Scientist: Which surface of the target, a thioesterase from Acidimicrobiales, does this nanobody cover?

Colleague: It lies across a helix and a neighbouring exposed strand. CDR3 pairs with the strand through backbone hydrogen bonds, while CDR1, CDR2 and the framework cover the helix and its surroundings. Every structure and binding effect here is computed, not measured.

Scientist: Here are the sequences, each numbered sequentially, without antibody numbering conventions.

Target: MAHHAQVRIRYGEVDPQGVVFNAHYLAYIDDVFDNWLRELTPRLEDLGWEIMLKAAFIEWHGPAGVGDVLDVTVEVVRWGTTSLDVEFDLSVGDRQVMTAKVTYVGVTIGEHRPIPPPDEVRAHLSA

Starting nanobody: QVQLVESGGGLVQPGGSLRLSCAASGFTSSNIIMAWFRQAPGKEREGVSWLDPSGSRATYVDSVKDRFTISRHNANNTVYLQMNMLKPEDTAIYYCAAFRVLDRDSGLGFYIYWGQGTQVTVSS

Predicted starting complex, target first:
Amino acid sequence: MAHHAQVRIRYGEVDPQGVVFNAHYLAYIDDVFDNWLRELTPRLEDLGWEIMLKAAFIEWHGPAGVGDVLDVTVEVVRWGTTSLDVEFDLSVGDRQVMTAKVTYVGVTIGEHRPIPPPDEVRAHLSA
Amino acid sequence: QVQLVESGGGLVQPGGSLRLSCAASGFTSSNIIMAWFRQAPGKEREGVSWLDPSGSRATYVDSVKDRFTISRHNANNTVYLQMNMLKPEDTAIYYCAAFRVLDRDSGLGFYIYWGQGTQVTVSS
């Protein structure tokens, strides 16, 4: 059910309230989730389906610094008809650093009309 | 109700310049992070640049630093991306995004709105 990844903090600013800090963490979690999806197929667009971020809620729980390795746990916690909620837990060792809940909407290529996920995507993210 | 409309895309030669515009409407809050993303053929959508709500702090992905400038000009929630020294690898659909910030005691929430995209093609 849960997917695991590691990410090294590469950017010099670790201010949890700054725009730069939030942008970097969004990039980290987007990369993790996208890599997980592409384990199914490197060409997701061939399925006629792509995801778009609809909402994110990010909470800071503790410090992390440049050079730390984040252990990232990713799990789909809700399936809607065309949307899904994904929870991310980022830690350094046993110390929780950040959690995020992200709502993605699956959409058609190009027109971005909401559509349900292909069965193989749902099966992949549920394994 | 919320709409983001990109414009300014097109075909340009390597080394050329383009300015993208994003007209935002329908927002009821001024606490908005404006951003540009892009998606090259066969690649994942990636962040390019972010501008804080005040318009004073900009962030760029390393591959576009010193070539691209995000800015806001004379308009609430209207943002530009000046792209100079364009390279073939900058070819992509460019998307405007708006992150509506939700203040929390222990964290930050965002609602994210997307434009439809504008094509930029850099070819010799």
């Amino acid at each position: 059910m849960a997917h695991h990844a590691q990410v090294r903090i590469r950017y010099g600013e670790v201010d949890p309230q700054g725009v730069v800090f939030n942008a970097h963490y969004l990039a980290y979690i987007d990369d993790v989730f996208d890599n997980w999806l592409r384990e199914l197929t490197p060409r997701l667009e061939d399925l006629g389906w792509e995801i778009m971020l609809k909402a994110a809620f990010i909470e800071w729980h503790g410090p992390a610094g440049v050079g730390d390795v984040l252990d990232v746990t990713v799990e789909v916690v809700r399936w809607g008809t065309t949307s899904l909620d994904v929870e991310f837990d980022l830690s350094v060792g046993d110390r929780q650093v950040m959690t995020a809940k992200v709502t993605y909407v699956g959409v058609t290529i190009g027109e971005h009309r909401p559509i349900p996920p292909p069965d193989e995507v749902r099966a992949h993210l549920s394994a | 109700q919320v709409q983001l409309v990109e414009s300014g895309g097109g075909l340009v030669q390597p080394g050329g310049s383009l300015r993208l515009s994003c007209a935002a409407s329908g927002f009821t809050s001024s606490n908005i992070i404006m951003a540009w993303f892009r998606q090259a053929p066969g690649k994942e959508r990636e962040g390019v640049s972010w501008l804080d709500p005040s318009g004073s702090r900009a962030t760029y992905v390393d591959s576009v630093k010193d070539r691209f400038t995000i800015s806001r000009h004379n308009a609430n929630n209207t943002v530009y991306l000046q792209m100079n020294m364009l390279k073939p690898e900058d070819t992509a659909i460019y998307y405007c995004a708006a992150f509506r910030v939700l203040d929390r005691d222990s964290g930050l929430g965002f609602y994210i709105y997307w434009g439809q995209g504008t094509q930029v093609t850099v070819s010799s």

What about the mutation D103->R in the binder's CDR3, where the aspartate has no lasting contact with the target?

Colleague: It is expected to reduce affinity against the starting design, our running best. The mutant has no reliable docking position, and contacts don't explain why.

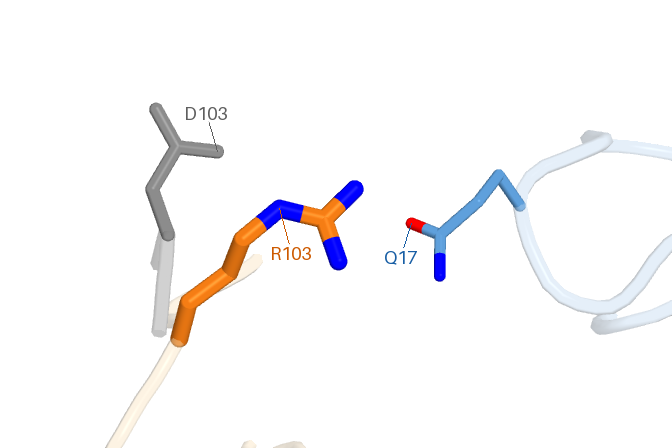
D103->R near target Q17, with the old side chain gray, the new one orange and target residues blue. Each close-up shows one of several predicted models, with close polar atoms joined by dashes; the text follows the consensus of the predictions, so the two can differ.

Scientist: Also in CDR3, F99 rests against target L26. What does F99->Q do?

Colleague: This mutant is less likely to bind, by the model, and its placement is uncertain. Polar glutamine probably suits that greasy helix patch poorly.

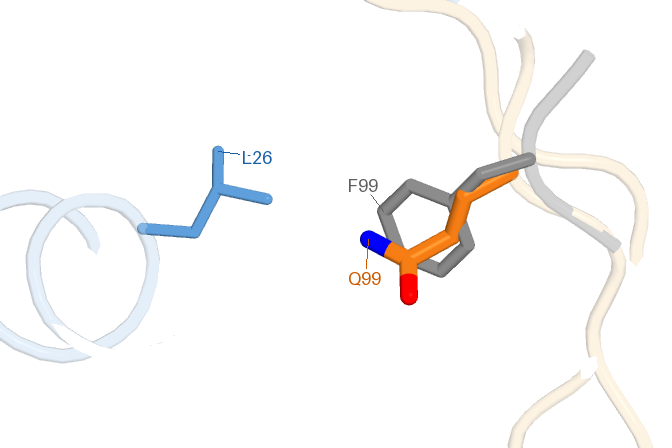
F99->Q beside target L26.

Scientist: And F99->M, at the same contact with target L26?

Colleague: Methionine is expected to reduce affinity, with no dependable complex emerging. Hydrophobicity alone seems insufficient, so the ring's flat, rigid shape may matter.

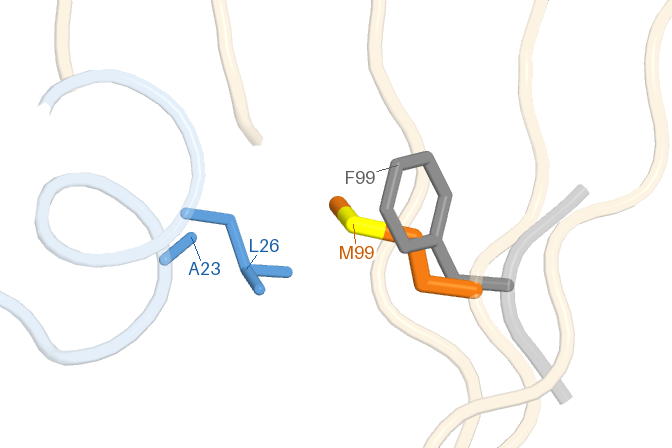
F99->M with target A23 and L26.

Scientist: S106 in CDR3 only grazes target E59 and W60. How does S106->P fare?

Colleague: Predicted affinity is about unchanged, and the serine stays. Proline makes no steady contact, but the binder shifts. Its F37 meets target V19 and its E44 bonds with target R10 and Y11, while its R104 leaves target F57. These changes may offset each other.

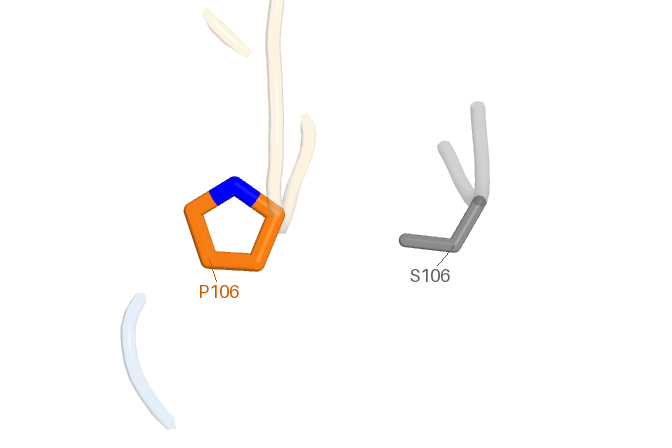
S106->P, with no target residue near enough to draw.

Scientist: I112 in CDR3 lies against target L53, K54 and A55, with a backbone hydrogen bond to K54. What about I112->Y?

Colleague: By the model, binding becomes less likely. No trustworthy arrangement appears, perhaps because the ring is too bulky where the strands pair.

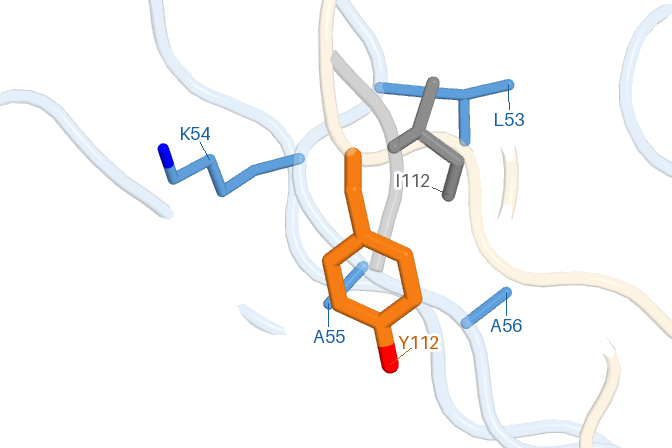
I112->Y beside target L53 to A56.

Scientist: Suppose I112->R replaces that same contact with the target strand?

Colleague: Arginine is expected to reduce affinity, and the binder's position is unresolved. A long, positive side chain may sit badly beside target L53 and K54.

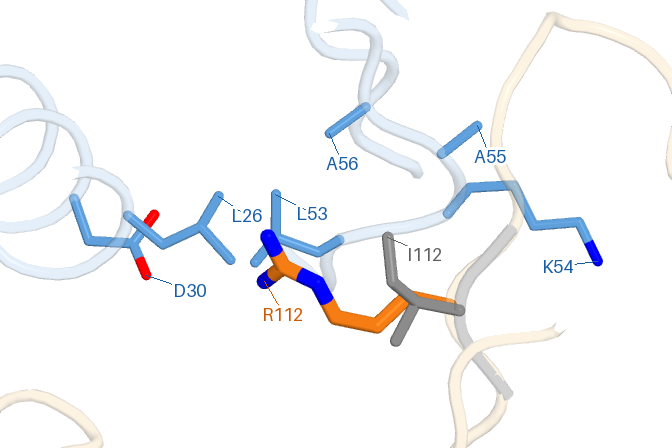
I112->R with target L26, D30 and L53 to A56.

Scientist: Back at the binder's S106, on the fringe of target E59 and W60, what does S106->G do?

Colleague: It is expected to enhance affinity and becomes the running best. Glycine just brushes target I58, E59 and W60, while framework R45 gains a hydrogen bond to target H112. Glycine allows unusual backbone angles, which may let the loop settle more comfortably.

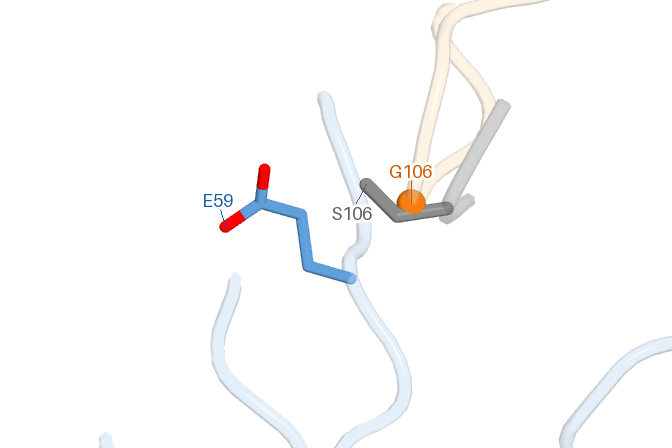
S106->G near target E59.

Scientist: The binder's D103 still has no steady partner on the target. What about D103->K?

Colleague: This mutant is far less likely to bind than the running best, by the model, and cannot be placed reliably. Both positive replacements fare poorly, so the aspartate might support the loop's own shape, though no target contact explains it.

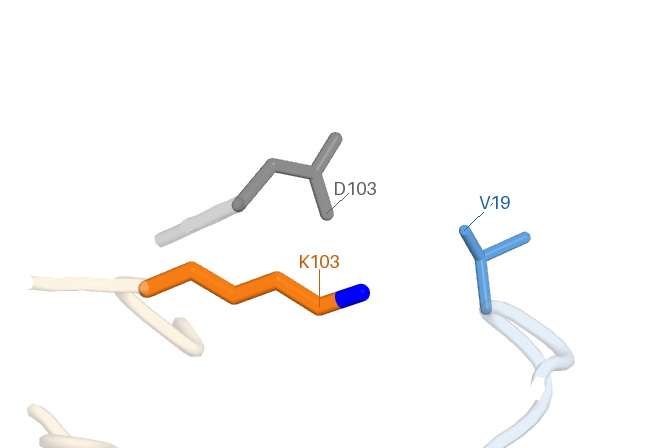
D103->K near target V19.

Scientist: R104 in CDR3 leans on target F57. What happens with R104->L?

Colleague: Affinity is expected to stay much the same, so arginine remains. Leucine also touches F57, and contacts are gained from binder W50 to target H24 and binder F110 to target N22. Position 104 may mainly supply a nonpolar surface, which arginine's stem also offers.

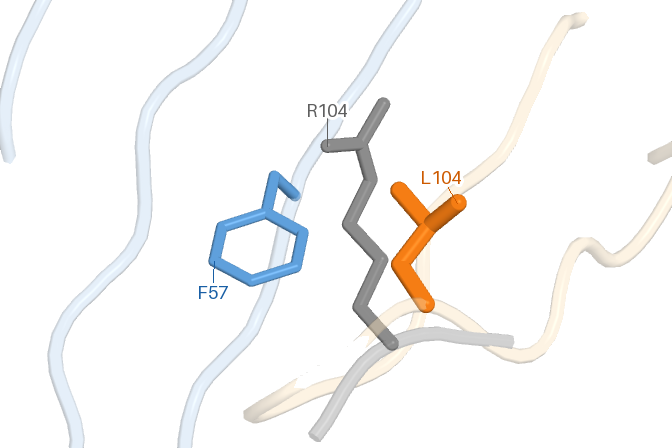
R104->L against target F57.

Scientist: In the running best, the binder's F99 touches target L53. What about F99->D?

Colleague: A large reduction in affinity is expected, and no credible docking emerges. Aspartate removes the ring and probably puts a charge among hydrophobic residues.

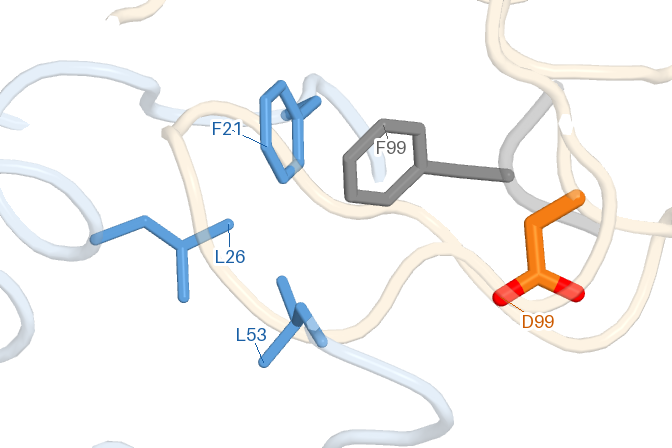
F99->D with target F21, L26 and L53.

Scientist: And I112->L, where the binder's isoleucine meets target L53 to A55 and bonds to K54's backbone?

Colleague: The model makes this mutant much less likely to bind, leaving its placement uncertain. Leucine has the same atoms, so shape seems to matter. Isoleucine branches next to the backbone, which favors a strand and may fit this spot closely.

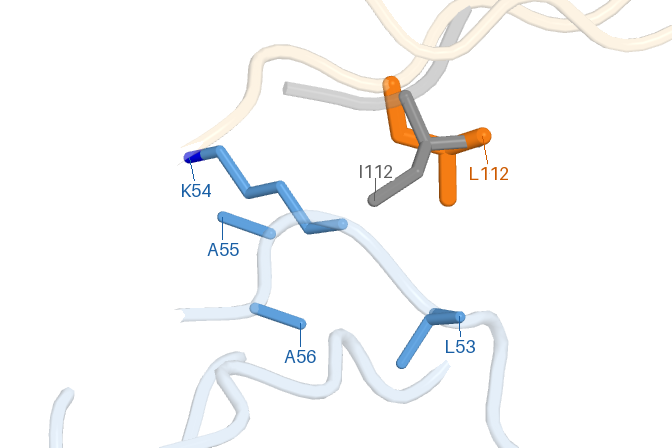
I112->L beside target L53 to A56.

Scientist: L108 in CDR3 touches target V19 and makes a backbone hydrogen bond with target I58. What does L108->I do?

Colleague: It is expected to enhance affinity greatly, and joins G106 in the running best. Isoleucine keeps both interactions and adds target N22. Binder W50 gains target H24, while binder F110 gains N22 and loses its packing against A56. Branching near the backbone may steady the strand pairing while reaching the helix.

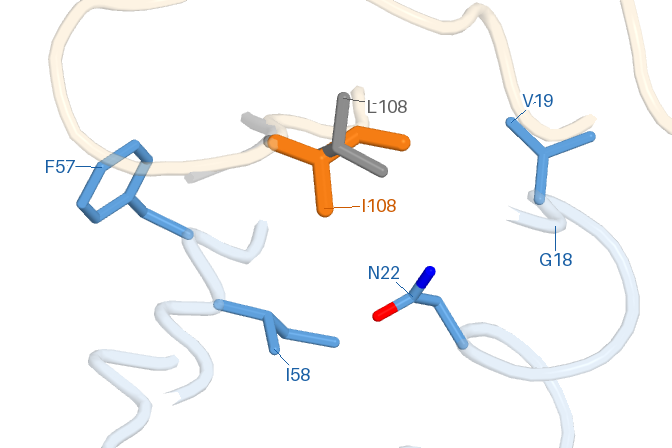
L108->I among target G18, V19, N22, F57 and I58.

Scientist: In CDR2, T59 now hydrogen-bonds to target E13 and touches target H24. How about T59->W?

Colleague: Binding is far less likely, by the model. Tryptophan finds no lasting partner, and binder E44, W50 and V101 lose target D34, H24 and V19, respectively. The ring probably cannot fit where a small polar residue does.

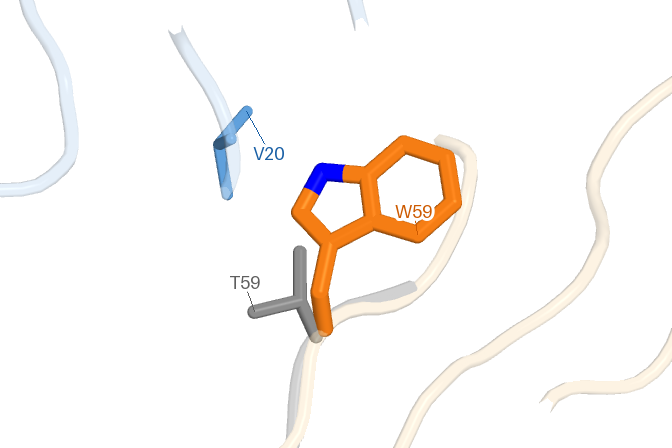
T59->W near target V20.

Scientist: Y111 in CDR3 lies against target A55. What about Y111->E?

Colleague: This mutation is expected to enhance affinity, and it enters the running best. Glutamate only skims target K54 and A55, while binder T59 gains a hydrogen bond to target H24 and binder I108 reaches target Q17. A negative charge may suit the neighbourhood of K54, although no salt bridge appears.

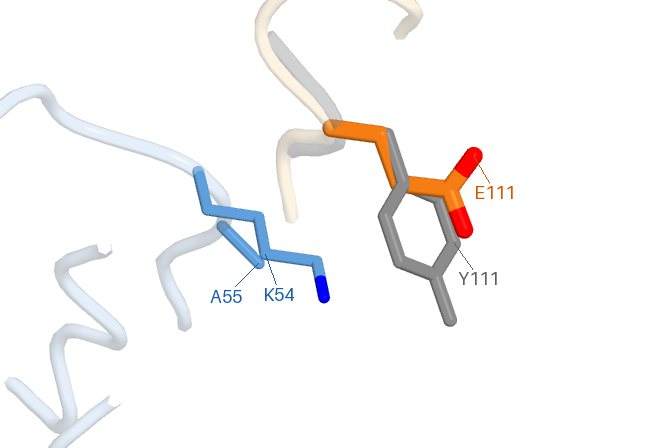
Y111->E beside target K54 and A55.

Scientist: Next door, I112 still holds target L53 to A55, including the backbone bond to K54. What does I112->E do?

Colleague: It is expected to reduce affinity sharply. The binder docks differently, with glutamate touching target G80 to T82 and hydrogen-bonding to T81 and T82. The original site presumably accommodates a charge poorly, and the new bonds don't seem to compensate.

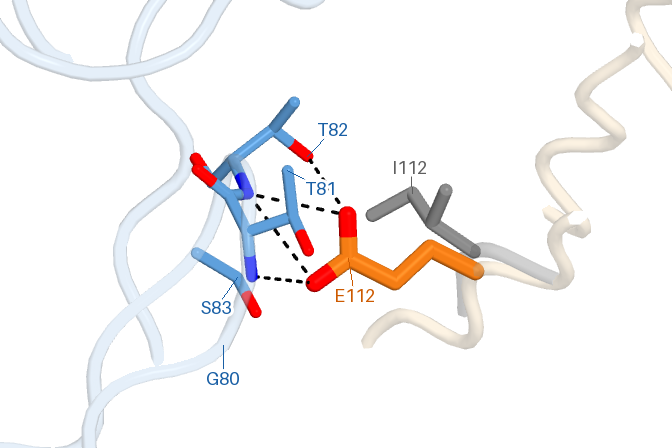
I112->E with target G80, T81, T82 and S83.

Scientist: W50 in CDR2 covers target A23, H24 and A27, and hydrogen-bonds to A23's backbone. What about W50->N?

Colleague: By the model, the mutant is far less likely to bind, and it has no convincing placement. Asparagine can donate a hydrogen bond, but probably cannot replace the broad ring over those small alanines.

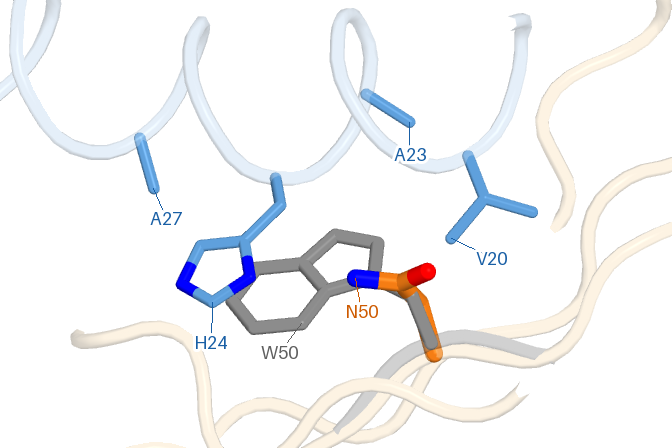
W50->N with target V20, A23, H24 and A27.

Scientist: Which design is best overall?

Colleague: The one carrying S106->G/L108->I/Y111->E. It is far more likely to bind than the start, by the model, and its interface is predicted with confidence.

Final nanobody: QVQLVESGGGLVQPGGSLRLSCAASGFTSSNIIMAWFRQAPGKEREGVSWLDPSGSRATYVDSVKDRFTISRHNANNTVYLQMNMLKPEDTAIYYCAAFRVLDRDGGIGFEIYWGQGTQVTVSS

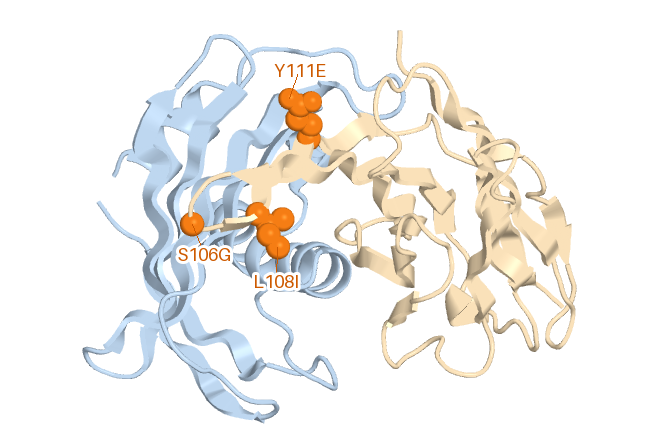
The whole final complex, with the target pale blue, the binder pale orange and the changed side chains as orange spheres.

Scientist: So what does this target want from a binder?

Colleague: The predictions favor a CDR3 that pairs with the target's exposed strand. Binder I108, F110 and I112 bond to the backbone of target I58, A56 and K54, and framework W114 to that of L53. Isoleucine is preferred over leucine at both 108 and 112. Against the target helix, they favor aromatic rings at binder positions 50 and 99, with small, polar threonine at 59.

Around that core, glycine suits binder position 106, glutamate suits 111, and 104 takes arginine or leucine. The modelled rim has salt bridges from binder R45, R57 and D62 to target E50, D15 and R10, though no mutant tests them. The predictions argue against positive charge at 103, a large ring at 59, losing the rings at 50 or 99, and bulk, charge or altered branching at 112.